An isoleucine juts from a loop in the middle of this binding site, flanked by exposed backbone and a few charged side chains. It belongs to a ferredoxin from a Candidatus Woesearchaeota archaeon, the target for a 74-residue minibinder.

Target sequence: MPRYKITYDKEKCIGAMTCVANSPDSWEYDGDRKVNLKGAVFNKETQKYELIIESNDDRFEKDMDAATGCPVDGVIKIERLDD

Starting binder: SFEEEVAKKIKKLVDKNGFKEKFKNAKDEDEQYDVLIELVELIKDLIEREYSEEKEQLKAYKIAGKIIKKLKNA

Computed backbone of the complex, before any changes:
Amino acid sequence: MPRYKITYDKEKCIGAMTCVANSPDSWEYDGDRKVNLKGAVFNKETQKYELIIESNDDRFEKDMDAATGCPVDGVIKIERLDD
Amino acid sequence: SFEEEVAKKIKKLVDKNGFKEKFKNAKDEDEQYDVLIELVELIKDLIEREYSEEKEQLKAYKIAGKIIKKLKNA
């Protein structure tokens, strides 16, 4: 089962909603202009939201699509953690 | 097709509002970000006005994202 870390720079988000469209299990509208990564914890040192997920291949593919589909570089990053 | 119709509407919005020139004239990341915010807000307004079903809106957001990315990187 894929185990991976999603890093989200909300400050740079433009609100394009592509991540919600690609991976609705992980991403949701924040009620304002941007999005939230469900269950993420804010890292004060990096100023980014972080989430560690262990899930199936289908969700991993959708989360990768959310990261690559974001029109702004550096907003969503995925790092594979499994060996 | 739905995808072609959505793309046509978004490209028309881009052309009507001069976004190609706005991106070309953006001198730094801050200006590019402001142009992106303006474009995104107009696209969201269009999508919410034209499509009432969530599935259609999500598909439209995907198509919009591709167009925004191409425009930003042109």

All structures and effects on binding described here were computed, and none has been tested experimentally.

In the starting model, the binder's third helix surrounded that isoleucine, I14, and reached across to target R33. Its fourth helix lay against target M17, A21 and P71. Each step made replacements in the baseline, the best binder so far.

## Step 1: V40L and K44R

With V40L and K44R in the third helix, the modelled interface deteriorated sharply. Leucine kept valine's contacts with target I14 and A16 and added G15. Binder K44 had hydrogen-bonded to the backbone of target G15 and R33, whereas arginine lost those bonds and brought its positive charge near R33. Repulsion was a plausible cause, though the bulkier leucine may have contributed.

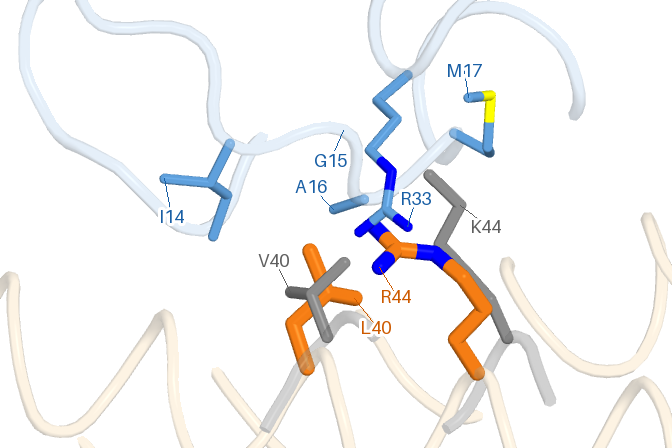
V40L and K44R near target I14, G15, A16 and R33, with old side chains in gray, new ones in orange and target residues in blue. Only one of the repeated predictions is pictured each time, with dashes for its possible hydrogen bonds; the discussion ignores those that don't recur across predictions.

## Step 2: L36I and E41Q

The third-helix pair L36I and E41Q was computed to be unfavorable. Isoleucine still touched target I14 and also reached P71, but neutral glutamine gave up the salt bridge from binder E41 to target R33. The lost charge pairing probably outweighed the extra packing.

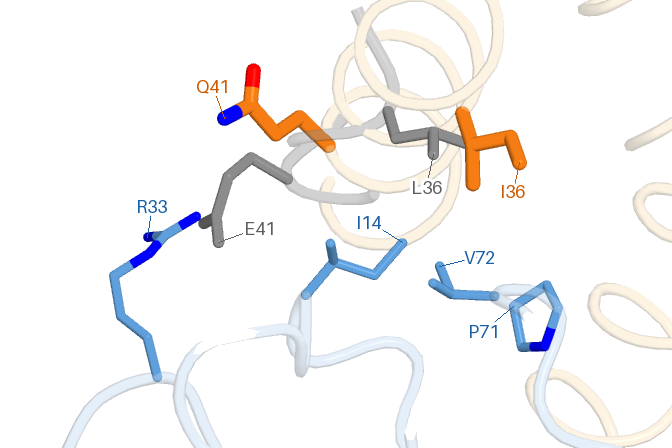
L36I and E41Q with target I14, R33 and P71.

## Step 3: D28S, V40T and E53S

Combining V40T with the loop replacements D28S and E53S made the modelled interface deteriorate. Neither loop position had a steady target contact, before or after. Threonine put a polar hydroxyl into the patch beside target I14 and exchanged A16 for G15, while binder K44 lost its backbone hydrogen bonds. Position 40 may have helped to seat that lysine.

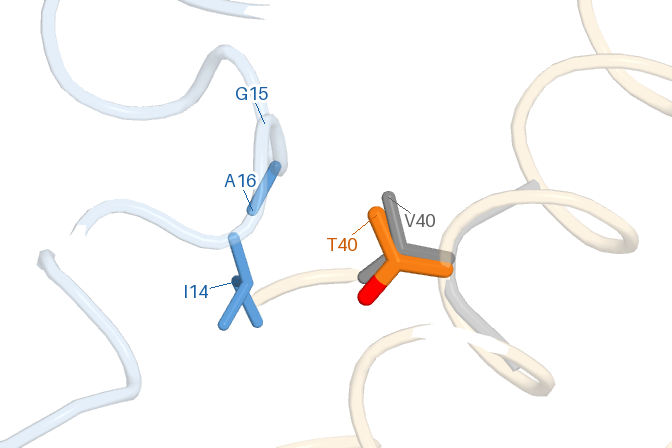
V40T beside target I14, G15 and A16.

## Step 4: E41Q and Y61E

Together, E41Q and Y61E were computed to be strongly unfavorable. The salt bridge to target R33 disappeared again. On the fourth helix, glutamate still touched target M17, but a carboxylate was probably a poor substitute for an aromatic ring against greasy methionine.

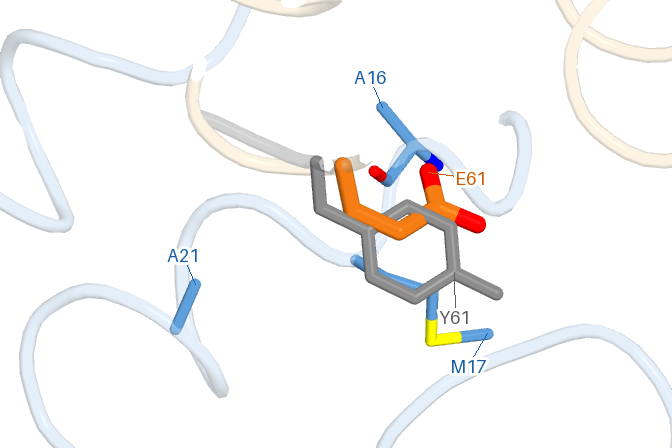
Y61E with target A16, M17 and A21.

## Step 5: E4K and N25K

E4K in the first helix and N25K in the second left the modelled interface about as good as before, and they were not kept. Neither position engaged the target. Elsewhere, binder Y33 swapped its backbone hydrogen bonding from target E11 and C13 to K12, and binder L36 left target I14, suggesting that these rearrangements cost little.

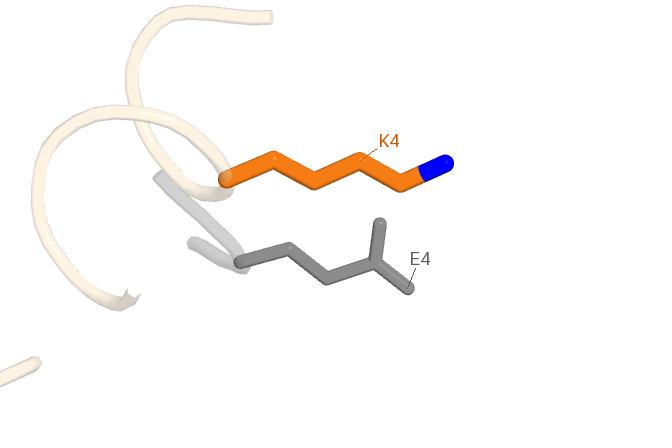
E4K, with no target residue close enough to draw.

## Step 6: L36F, K62M and K69E

The modelled interface deteriorated badly with L36F, K62M and K69E. In the baseline, binder L36 touched target I14, binder K62 lay against target A21 and N22, and binder K69 bonded to the backbone of target T68. The variant could not be placed reliably, so its contacts offered no explanation.

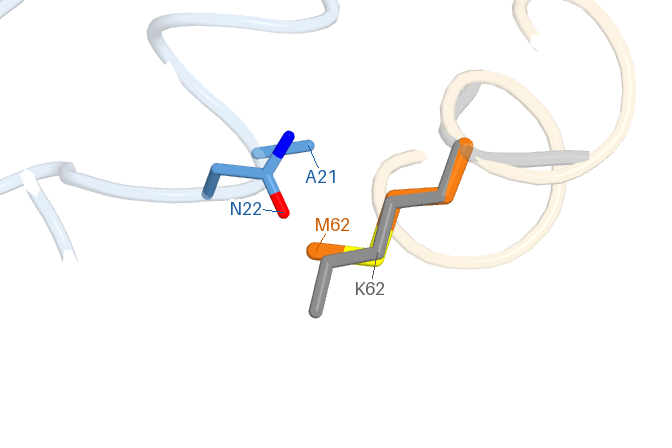
K62M near target A21 and N22, with the variant laid onto the baseline's pose.

## Step 7: Y33F and G65S

Y33F and G65S were computed to be highly unfavorable. Phenylalanine stayed against target I14 but lacked the hydroxyl that had bonded to the backbone of E11 and C13. In the fourth helix, serine pressed on target T18, which glycine had only grazed. Either the missing polar anchor or crowding in a tight space could have been responsible.

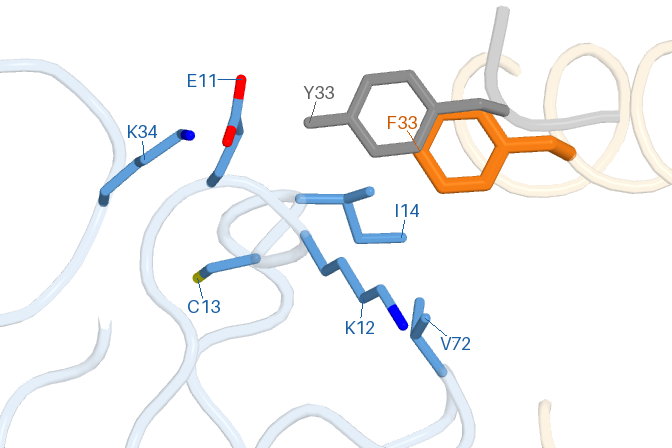
Y33F among target E11, K12, C13, I14 and V72.

## Step 8: L58V and K62Y

After the fourth-helix replacements L58V and K62Y, the modelled interface deteriorated severely. The binder shifted, with valine meeting target Y29 instead of A21, and tyrosine covering V20 and A21 where lysine had covered A21 and N22. Binder Y33 also lost its original hydrogen bonds, so reshaping this patch apparently disturbed the wider fit.

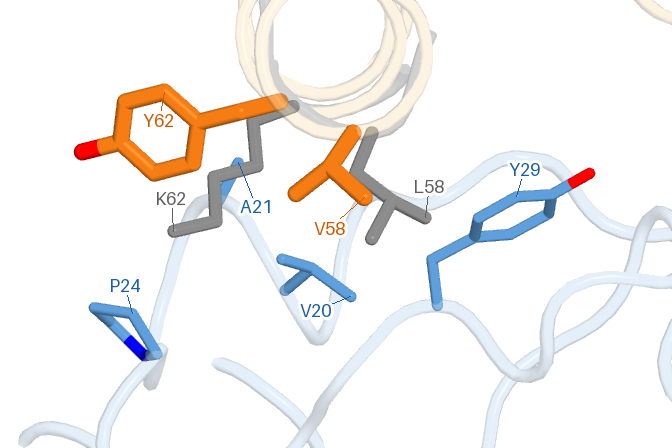
L58V and K62Y with target V20, A21 and Y29, with the old binder laid onto the new pose.

## Step 9: L36V, K44R and Y61F

The combination of L36V, K44R and Y61F was computed to be very unfavorable. Valine and phenylalanine preserved the contacts with target I14 and M17, respectively. Arginine found backbone partners this time, at target I14 and G15, yet again sat near the positive R33. That echoed step 1, although neither step isolated the arginine.

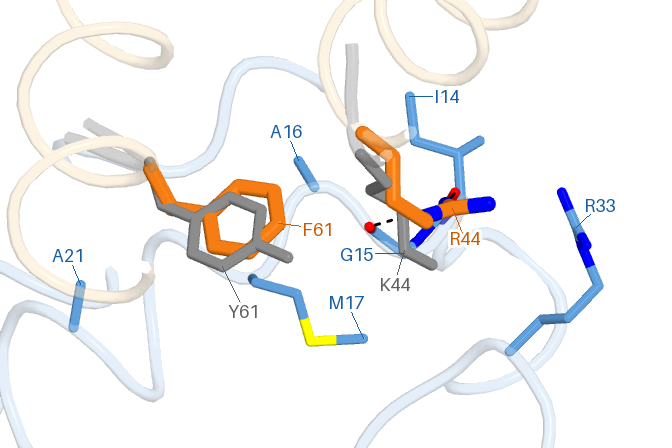
K44R and Y61F with target I14, G15, M17 and R33.

## Step 10: L36I, K44I and Y61L

L36I, K44I and Y61L brought a steep deterioration in the modelled interface. No dependable pose emerged, leaving the cause uncertain. Chemically, isoleucine could not reproduce the bonds from binder K44 to the target backbone, and leucine offered target M17 less surface than tyrosine had.

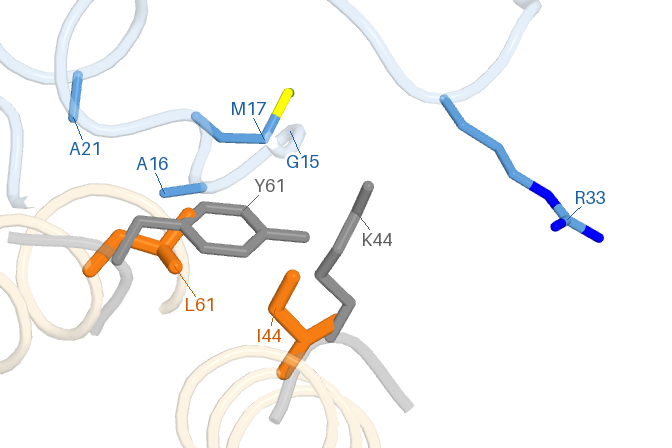
Y61L and K44I with target G15, M17, A21 and R33.

## Step 11: Y61N, K69W and K72N

Along the fourth helix, Y61N, K69W and K72N were computed to be deeply unfavorable. They removed the ring on target M17, the lysine bonded to target T68 and the charge paired with target D73. The variant's position was too uncertain to show which loss mattered.

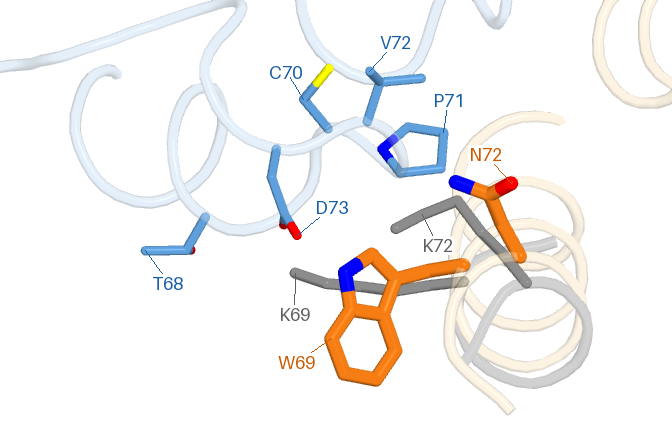
K69W and K72N near target T68, P71 and D73, with the variant laid onto the baseline's pose.

## Step 12: K44L and K69V

With K44L and K69V, the modelled interface deteriorated greatly. Leucine rested against target R33 and valine against P71, but the lysines' hydrogen bonds to the backbone of target G15, R33 and T68 were gone. Nonpolar contact seemed unable to compensate for leaving those backbone groups without their partners.

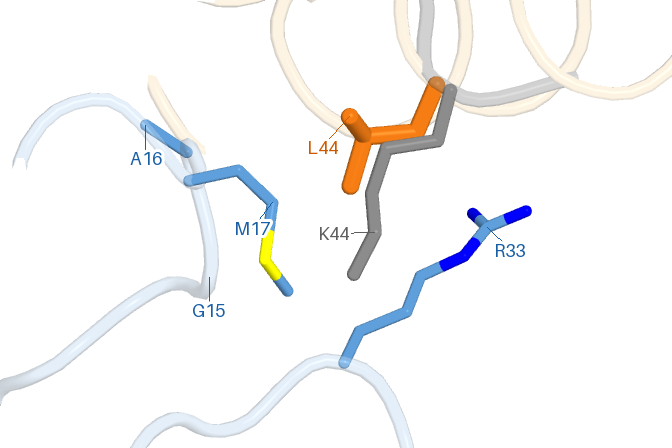
K44L beside target G15, M17 and R33.

## Step 13: Y61F and K62E

Pairing Y61F with K62E was computed to be strongly unfavorable. Phenylalanine remained on target M17, while glutamate only brushed A21 and N22, where the longer lysine had packed. The weakened contact and reversed charge were likely culprits, but a role for the missing tyrosine hydroxyl could not be excluded.

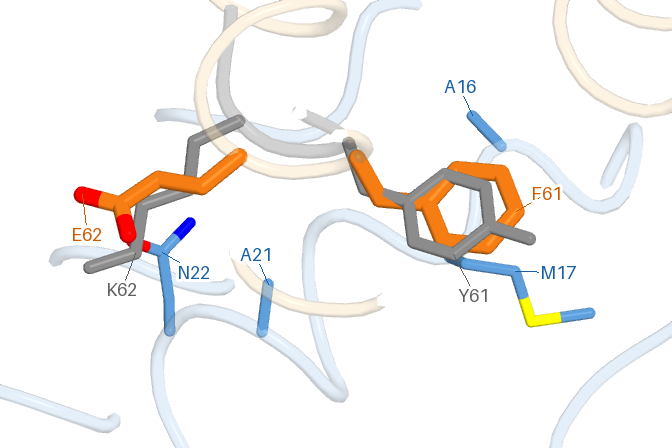
Y61F and K62E with target M17, A21 and N22.

## Step 14: L36A, E41K and K69M

The modelled interface deteriorated sharply under L36A, E41K and K69M. Alanine scarcely reached target I14, and the charge reversal abolished the salt bridge to R33. Methionine touched target G69 in place of lysine's bond to T68 and packing against P71. Any of these losses could have contributed.

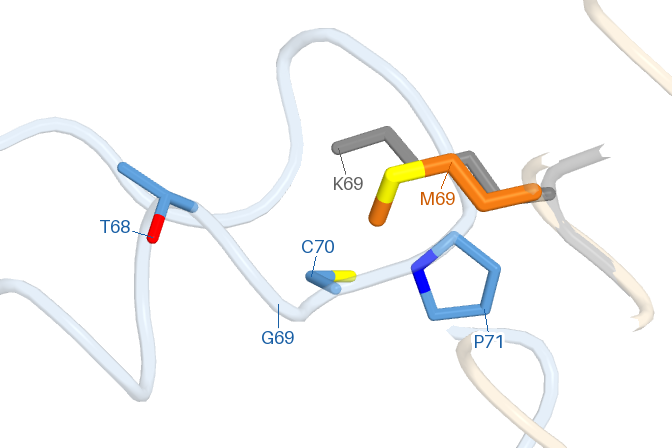
K69M beside target T68, G69 and P71.

## Step 15: K20R, V35L and D45A

K20R in the second helix, with V35L and D45A in the third, was computed to be favorable, and all three entered the baseline. None of these positions held a steady target contact before or after. The shifts elsewhere matched those of the neutral step 5, so the contacts did not explain the gain.

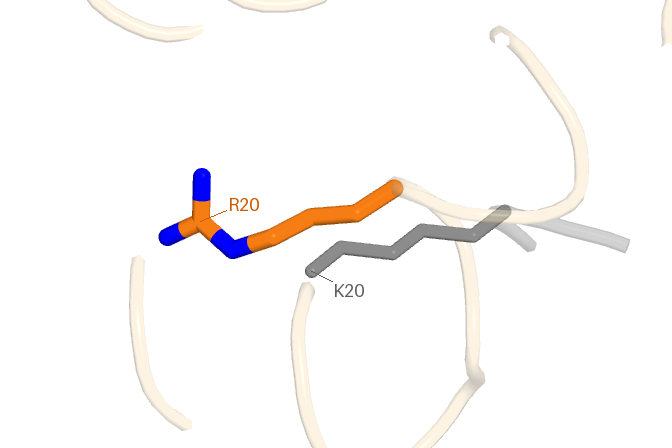
K20R, with no target residue near enough to be shown.

## Step 16: Y33K and K62H

On the new baseline, Y33K and K62H made the modelled interface deteriorate severely. Tyrosine had bonded to the backbone of target K12 and nestled among K12, I14 and V72, whereas lysine merely skimmed I14. Histidine traded packing against target A21 and N22 for a hydrogen bond to N22, apparently too little to offset the lost ring.

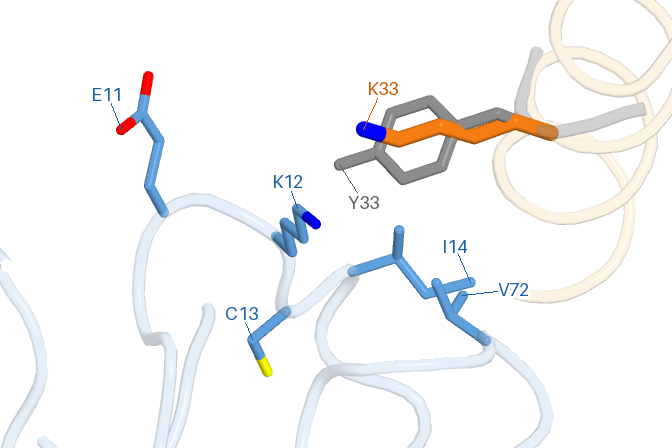
Y33K with target K12, I14 and V72.

## Step 17: I37A and I68M

The modelled interface improved with I37A and I68M, and both were kept. Alanine on the third helix still touched target I14, and methionine on the fourth still touched P71. A smaller residue may have accommodated target I14 more easily, or flexible methionine may have fitted the proline ring better, but the unchanged partners did not settle the question.

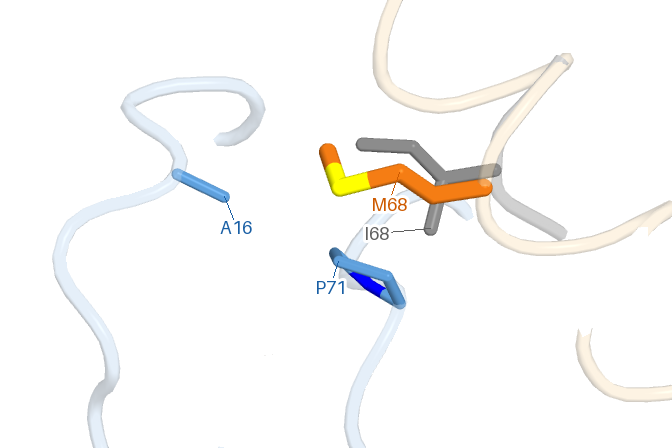
I68M near target A16 and P71.

## What this target wants

The best design carried K20R, V35L, I37A, D45A and I68M, and its confidently modelled interface was greatly improved over the start.

Final binder: SFEEEVAKKIKKLVDKNGFREKFKNAKDEDEQYDLLAELVELIKALIEREYSEEKEQLKAYKIAGKIMKKLKNA

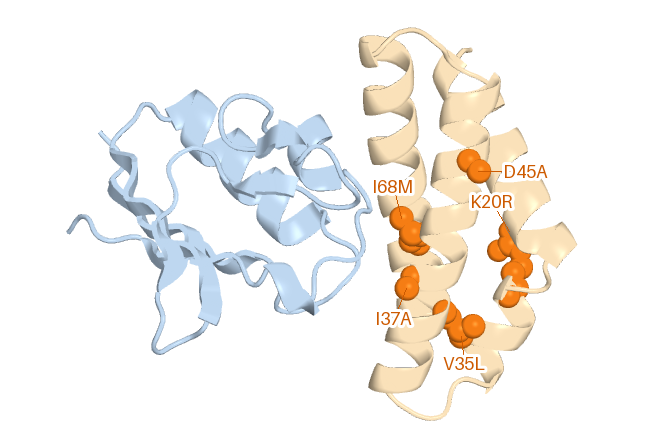
The final complex, with the target in pale blue, the binder in pale orange and side chains that differ from the start as orange spheres.

The predictions favor a close nonpolar fit around target I14, supplied by binder A37, V40 and the ring of Y33, whose hydroxyl also reaches the target backbone. They favor further hydrophobic cover from binder Y61 on target M17, binder L58 on target V20 and A21, and binder L36 and M68 on target P71.

Around that core, the models prefer lysine at binder positions 44 and 69 to donate hydrogen bonds to the target backbone, and at 62 to lie along target A21 and N22. Opposite charges complete the interface, with binder E41 facing target R33 and binder K72 facing target D73.

Because replacements always came in groups, each preference remains an inference. Taken together, the predictions argue against arginine or a nonpolar residue at binder position 44, losing the acid at 41, giving up the tyrosines at 33 and 61, and exchanging the lysines at 62 and 69 for acidic or greasy side chains.